A lysine-rich surface poses an awkward problem for a binder: its charged side chains are flexible and well hydrated, and any polar group that loses its water needs a new partner. The site studied here, on the bacterial putative translation initiation factor SUI1, combined such residues with a few nonpolar ones, spread over helices, loops and a strand. The binder was a nanobody of 118 residues, numbered sequentially rather than by an antibody scheme. All structures and outcomes were computed, and none was tested by experiment.

Target sequence: MSDDSLVYSTGSGRINQQKEKSITPSDGYARVRRETKGRKGKGVIVISGLGLDNKALKELAKKLKKTCGSGGSVVDETIEVQGDKRDVIQQVLEKAGFKVKFTGG

Starting nanobody: QVQLVESGGGLVQAGGSLRLSCAASGSIDILGGMGWYRQAPGKQRDFLAVIAYGGRTEYADSVKGRFTISRDNAKNTAYLQMNSLKVEDTAVYYCAASEDVYEEMKYWGQGTQVTVSS

A model of the two together, with the target as the first chain:
Amino acid sequence: MSDDSLVYSTGSGRINQQKEKSITPSDGYARVRRETKGRKGKGVIVISGLGLDNKALKELAKKLKKTCGSGGSVVDETIEVQGDKRDVIQQVLEKAGFKVKFTGG
Amino acid sequence: QVQLVESGGGLVQAGGSLRLSCAASGSIDILGGMGWYRQAPGKQRDFLAVIAYGGRTEYADSVKGRFTISRDNAKNTAYLQMNSLKVEDTAVYYCAASEDVYEEMKYWGQGTQVTVSS
């Protein structure tokens, strides 16, 4: 007979998230670090500590990618932006009301 | 261009509560700040509250503890919950927004009337 369709629960998590907050609390600081892989100087800027839900993270990531002219994605509660445009990222975050800490150098 | 539309105003008795909403449309840019102001007849426009995209808030002393600002970033909507309303709260309430929370508000709604009767 025909194959059955497989029904999944949502991928990385349950639909029933914690009520109090599925979001790690923020102290008002966005933590920005540079990760380099390989030796070509193309890295990823990782932004954490945002205290935003997934929808807001995706909207902020969209703005960051557009402003930087690069790729990127939301990973868990972080945003990863390709490249090394630290100053552009800082400006976007500050205008959105975050204070910015650069971590890990 | 960003357009702001307030709703939720009306007549309420002193001691009552009212919730205002402000929906932003028109721009895809992040609104770094959204806030509420009010103006009674013959008076200057007063700041009430502001909320950053990142969630930080500030309140005027005159409403602290009675008013609560919040926002839904995915909907570009801000809210003002007003409790323990007094006759002195009677005014036109304006929503305002800016892309940069540290700059003066750039976009303004047309206002919604709140009237508190004794």
């Amino acid at each position: 007979m025909s194959d059955d369709s497989l029904v999944y629960s949502t991928g990385s998590g349950r639909i029933n998230q914690q009520k109090e907050k599925s979001i790690t609390p923020s102290d008002g600081y966005a933590r920005v670090r540079r990760e380099t892989k390989g030796r070509k100087g193309k890295g990823v800027i990782v932004i954490s500590g945002l205290g935003l839900d997934n929808k807001a993270l995706k909207e902020l990531a969209k703005k960051l990618k557009k402003t930087c002219g690069s790729g990127g994605s939301v990973v868990d509660e972080t945003i990863e932006v390709q490249g090394d445009k630290r100053d552009v990222i800082q400006q976007v975050l500050e205008k959105a009301g975050f204070k910015v800490k650069f971590t890990g150098g | 261009q960003v357009q702001l539309v307030e709703s939720g105003g009306g007549l309420v008795q002193a001691g009552g509560s009212l919730r205002l909403s402000c929906a932003a449309s028109g721009s895809i840019d992040i609104l770094g700040g959204m806030g509420w102001y009010r103006q009674a007849p013959g008076k200057q426009r007063d700041f009430l509250a502001v909320i950053a995209y990142g969630g930080r808030t500030e309140y005027a002393d005159s409403v602290k503890g009675r008013f609560t600002i919040s926002r839904d970033n995915a909907k570009n909507t801000a809210y003002l919950q007003m409790n323990s309303l007094k006759v002195e709260d009677t005014a036109v309430y304006y929503c305002a927004a800016s892309e940069d929370v540290y700059e003066e508000m750039k976009y303004w709604g047309q206002g919604t009337q709140v009237t508190v009767s004794s």

In the starting model, CDR1 lay against the target's E59 and K63, CDR2 against its L52, A56, A96 and G97, and CDR3 against its K95. Each candidate carried one swap in the binder and was compared with the current lead, initially this starting design.

## G32→Y in CDR1

The G32→Y candidate was compared with the current lead, and its predicted binding was weaker. The glycine had only grazed the target's K95 and A96, and with tyrosine no reliable complex emerged. The ring may have needed more room than was available.

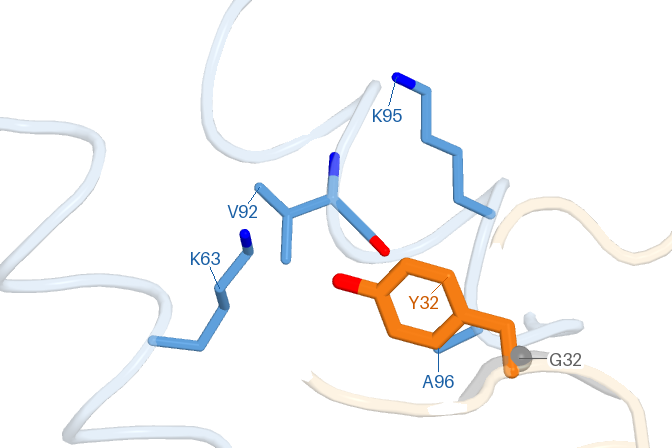
G32→Y superposed on the earlier pose near K63, V92, K95 and A96, with the old side chain gray, the new one orange and target residues blue. In every panel, a dashed line is a polar contact in that particular model; the text follows the consensus of the predictions, so the two can differ.

## Y102→I in CDR3

Y102→I gave a looser predicted binder than the current lead. The tyrosine had made only marginal contact with the target's E94, yet isoleucine left the binding mode uncertain. So faint a contact did not explain the loss.

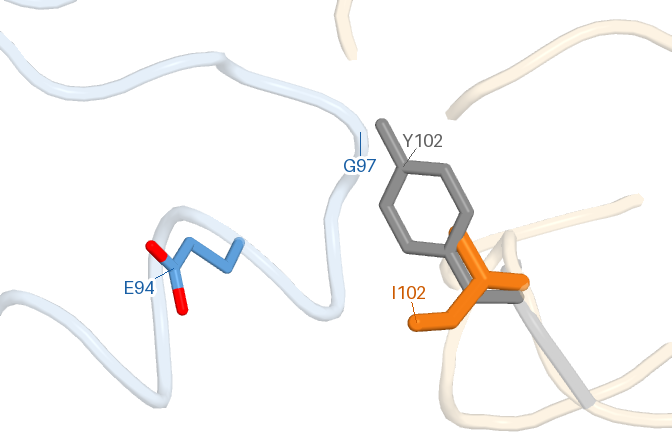
Y102→I superposed on the earlier pose, beside the target's E94 and G97.

## G32→A in CDR1

G32→A seemed to leave predicted affinity about intact. The new methyl group rested on the target's A96, and in the shifted pose the binder's V101 met the target's G97. A small side chain was apparently tolerated, but the swap was not kept.

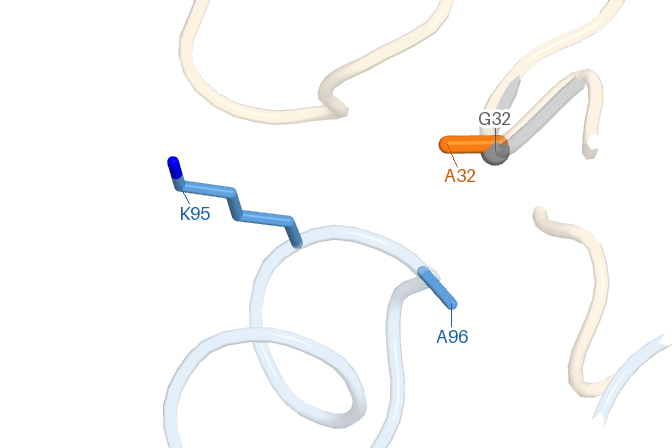
G32→A by the target's K95 and A96, with the old binder superposed on the new pose.

## G54→D in CDR2

With G54→D, the complex was expected to be less stable. The glycine had formed a main-chain hydrogen bond with the target's A96, whereas aspartate gave no dependable pose. A carboxylate would plausibly be unwelcome beside backbone carbonyl oxygens.

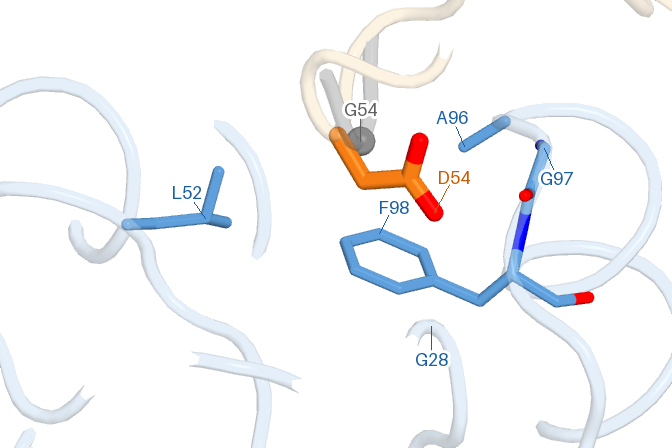
G54→D superposed on the earlier pose, near the target's L52, A96, G97 and F98.

## G54→I in CDR2

Against the current lead, the G54→I candidate was predicted to bind less well. Again, a backbone bond to the target's A96 gave way to an uncertain complex. As isoleucine is uncharged, its bulk or branching was the likelier obstacle.

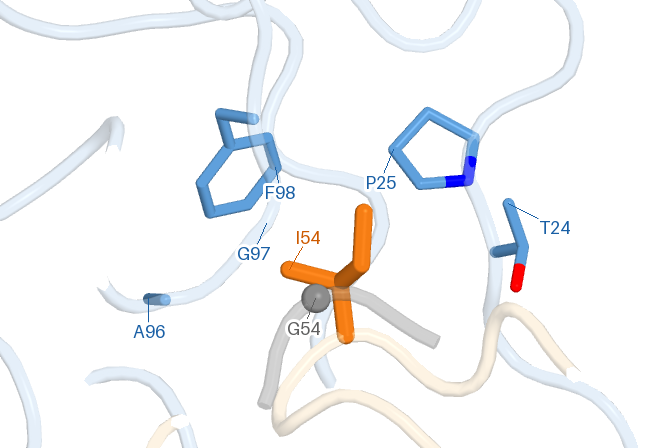
G54→I with the target's T24, P25, A96, G97 and F98.

## D100→L in CDR3

The binder carrying D100→L was modelled as looser than the current lead. Aspartate had lain against the target's K95, but leucine could not be placed reliably. Their shapes are similar, which suggested that polarity mattered beside this lysine.

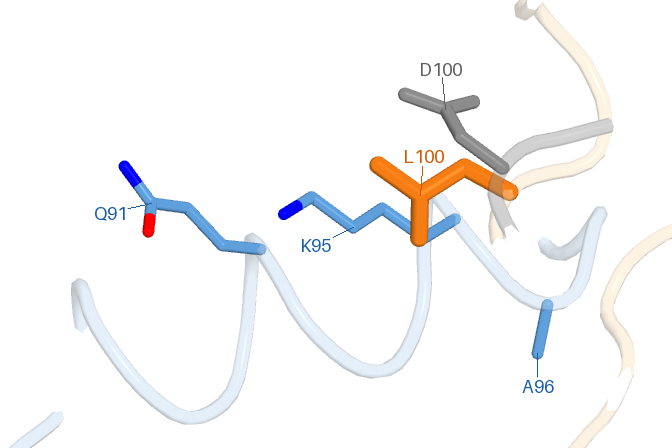
D100→L superposed on the earlier pose, near the target's Q91, K95 and A96.

## G54→S in CDR2

G54→S appeared to enhance predicted affinity greatly, and this candidate became the current lead. In an adjusted pose, serine retained the main-chain bond to the target's A96, added a hydrogen bond to the backbone of G97, and nestled against G97 and F98. Small, neutral and able to donate a hydrogen bond, it seemed to suit this loop as aspartate and isoleucine had not.

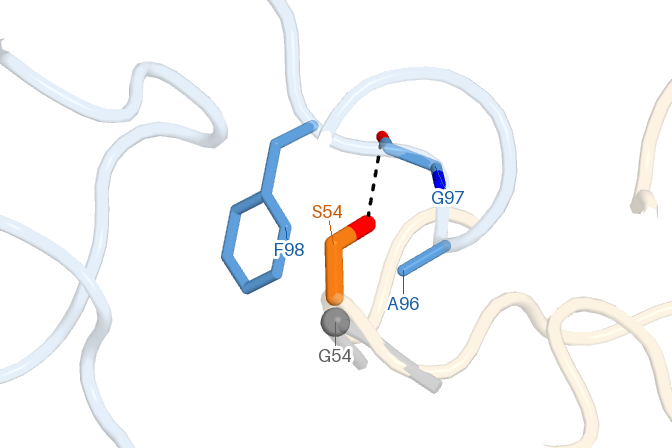
G54→S beside the target's A96, G97 and F98.

## R56→I in CDR2

Once the binder acquired R56→I, the modelled complex was less stable. In the current lead, arginine hydrogen-bonded to the backbone of the target's G97, which isoleucine merely brushed as the pose moved. That bond probably outweighed any repulsion between the arginine and the target's nearby K99.

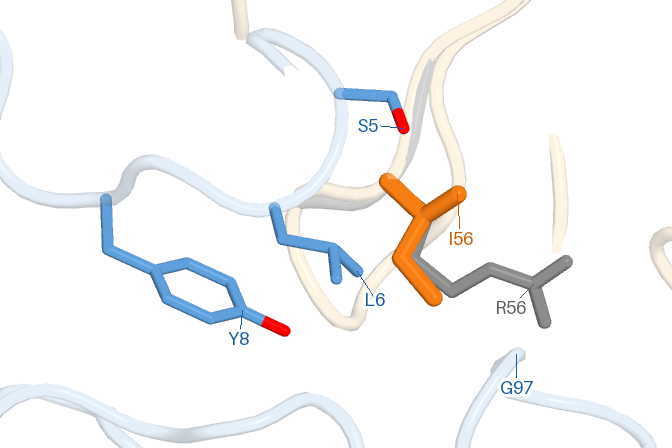
R56→I with the target's S5, L6, Y8 and G97, the old binder being superposed on the new pose.

## E99→T in CDR3

The E99→T candidate was predicted to bind about as well as the current lead and was not adopted. The pose shifted, but both residues only skimmed the target's K95, so the negative charge appeared dispensable.

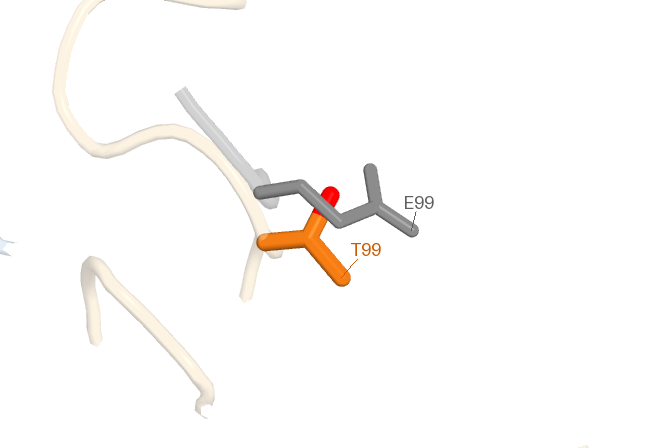
E99→T, with no target residue near enough to be drawn.

## Y102→H in CDR3

Y102→H produced a tighter predicted binder, which took over as the current lead. Where tyrosine had grazed the target's E94, histidine hydrogen-bonded to its backbone in a shifted pose. The compact ring presumably put a polar group within reach, something isoleucine could not have offered.

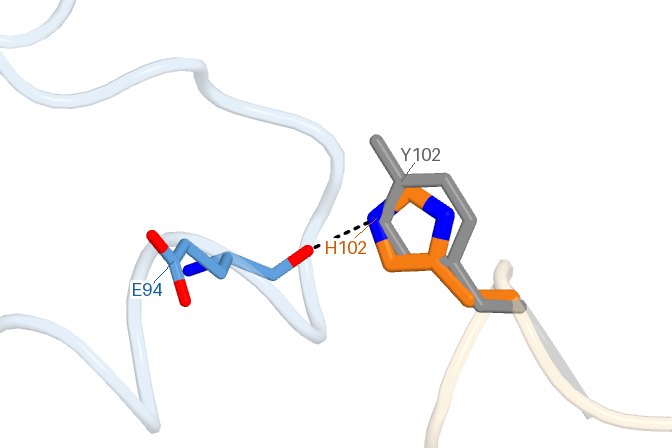
Y102→H beside the target's E94.

## D100→E in CDR3

D100→E seemed to diminish predicted affinity sharply. Glutamate kept the contact with the target's K95 and added a salt bridge to it, while the binder's V101 reached the target's G97. These gains did not account for the result. The pose changed, however, and the extra methylene may have forced a poorer overall fit.

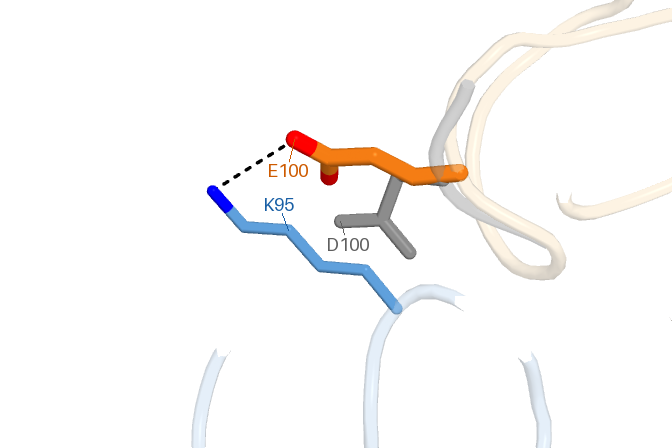
D100→E beside the target's K95.

## V101→K in CDR3

With V101→K in place, a less stable complex was predicted. Lysine preserved the main-chain bond to the target's K95 and lay against G97, while the binder's H102 settled onto the target's E94. In this altered pose, though, the binder's R56 lost its hydrogen bond to the target's G97, possibly the greater cost.

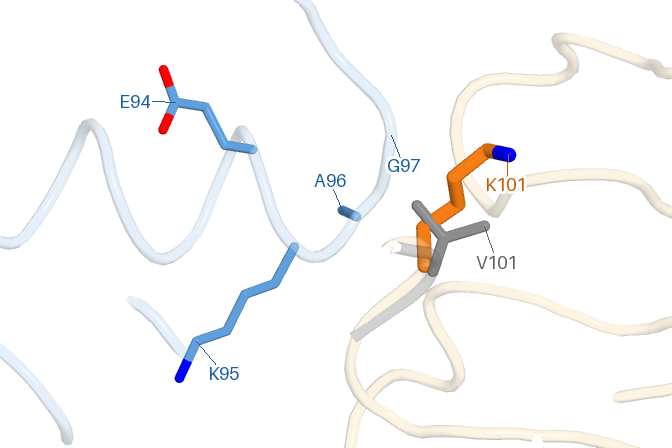
V101→K among the target's E94, K95, A96 and G97.

## E103→K in CDR3

When the E103→K candidate was evaluated, its predicted binding was stronger, and it became the current lead. Neither residue touched the target consistently, so contacts offered no explanation. The charge reversal might have acted indirectly on this acidic CDR loop.

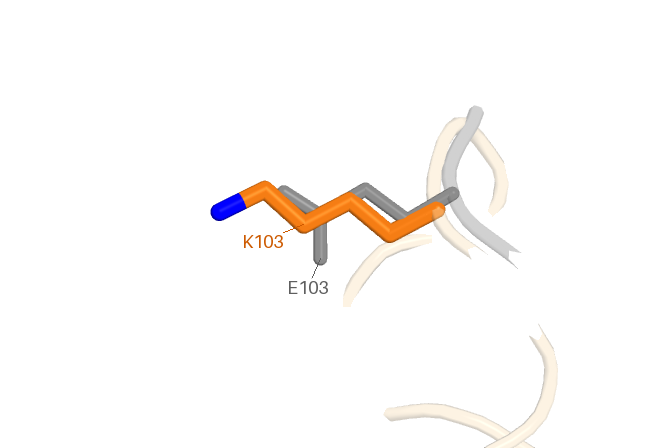
E103→K, with no target residue close enough to be shown.

## E99→D in CDR3

The binder bearing E99→D was computed to be looser than the current lead. Contact with the target's K95 remained marginal, but the pose moved and the binder's R56 no longer rested on the target's K99. Since neutral threonine had been tolerated, an effect of aspartate on loop shape was a plausible cause.

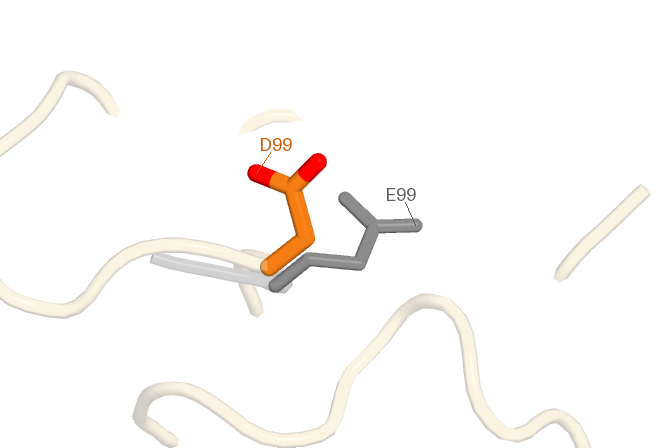
E99→D with the old binder superposed on the new pose and no target residue within drawing range.

## S54→G in CDR2

S54→G appeared to reduce predicted affinity severely. Glycine retained only the main-chain bond to the target's A96, giving up serine's contacts with G97 and F98. The binder's R56 also lost its bond to the target's G97 and its packing on K99, suggesting that serine helped to position this neighbour.

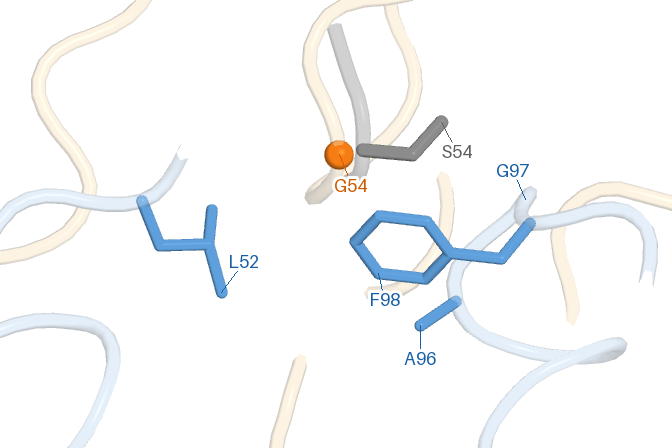
S54→G near the target's L52, A96, G97 and F98.

## S54→T in CDR2

Given S54→T, the complex was expected to be far less stable. Threonine still lay against the target's G97 and F98, but the hydrogen bonds to A96 and G97 were gone, as was the packing of the binder's R56 on the target's K99. A hydroxyl was not sufficient, probably because the added methyl branch spoiled the geometry.

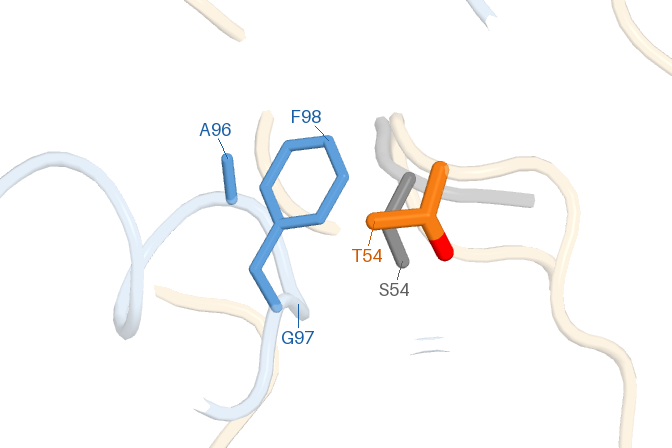
S54→T beside the target's A96, G97 and F98.

## D100→F in CDR3

The D100→F candidate was predicted to bind much more weakly than the current lead. Aspartate's contact with the target's K95 gave way to a complex with no trustworthy pose. Together with leucine and glutamate, this pointed to a need for both shortness and polarity.

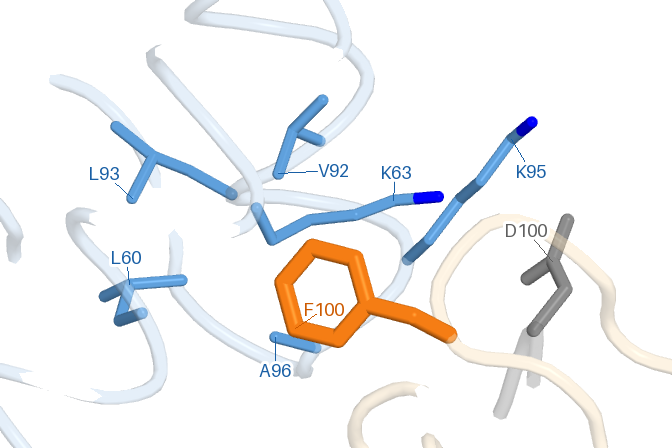
D100→F superposed on the earlier pose, near the target's L60, K63, V92, L93, K95 and A96.

## G32→L in CDR1

G32→L made a far looser binder in the prediction. Glycine's light touch on the target's K95 and A96 was replaced by no lasting contact. The binder's R56 lost its hold on the target's G97 and K99, and H102 its bond to the target's E94. Leucine, like tyrosine, was probably too large, here disturbing both other CDRs.

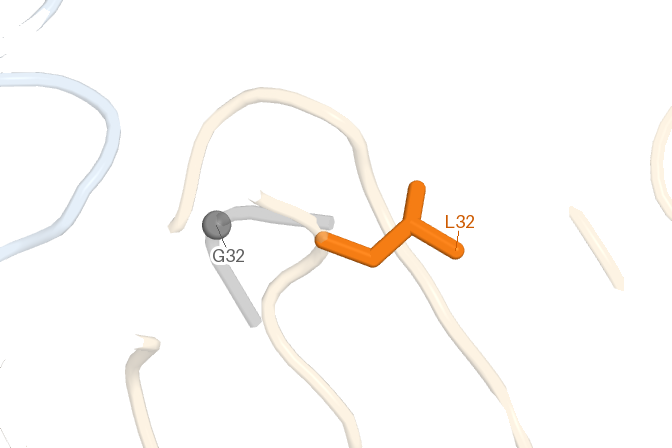
G32→L with the old binder superposed on the new pose and no target residue close enough to appear.

## D29→N in CDR1

D29→N seemed to lower predicted affinity. Aspartate had packed against the target's K63 and formed a salt bridge with it, whereas neutral asparagine only brushed E59. In the shifted pose, the binder's I30 left the target's E59 and K63. New contacts, from the binder's L31 to the target's K63 and from V101 to the target's K95 and G97, apparently did not compensate. The charge pair had probably anchored CDR1.

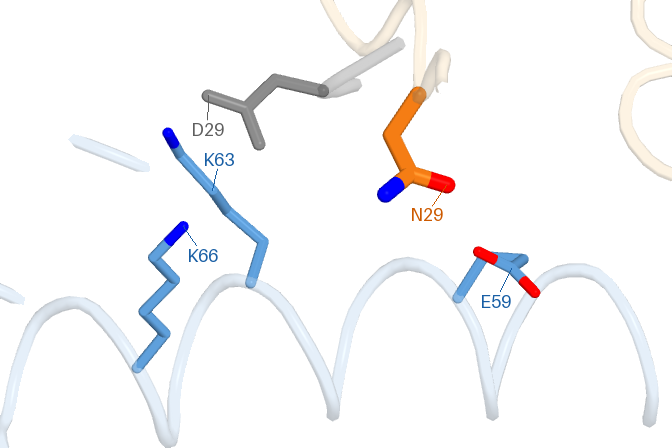
D29→N near the target's E59, K63 and K66.

## What the predictions favored

The best design carried G54→S, Y102→H and E103→K. Its interface was modelled with confidence, and it was predicted to bind far better than the starting nanobody.

Final nanobody: QVQLVESGGGLVQAGGSLRLSCAASGSIDILGGMGWYRQAPGKQRDFLAVIAYSGRTEYADSVKGRFTISRDNAKNTAYLQMNSLKVEDTAVYYCAASEDVHKEMKYWGQGTQVTVSS

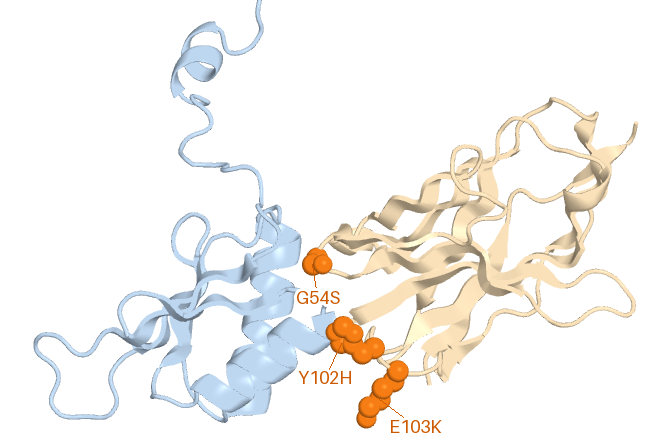
The whole final complex, with the target pale blue, the binder pale orange and the side chains changed from the start as orange spheres.

Above all, the predictions favored hydrogen bonds to the target's backbone from E94 to G97. The binder's H102 engaged E94, V101 engaged K95, Y53 and S54 engaged A96, and S54 and R56 engaged G97. The side chains that served best were a small, unbranched hydroxyl at binder position 54, a long hydrogen-bond donor at 56 and a compact polar ring at 102.

Aspartate was preferred at binder positions 29 and 100, facing the target's K63 and K95 respectively, and lysine was preferred to glutamate at 103 for reasons that remained unclear. Further packing came from the binder's I30 on the target's E59 and K63, Y53 on its L52, A56 and A96, and framework A74 on its K55, although these positions were never varied.

The models argued against side chains much larger than alanine at binder position 32, branching or negative charge at 54, aspartate at 99, longer or hydrophobic residues at 100, and lysine at 101. They favored preserving the backbone hydrogen bonds and overall fit over adding a contact, even a salt bridge, that displaced the binder.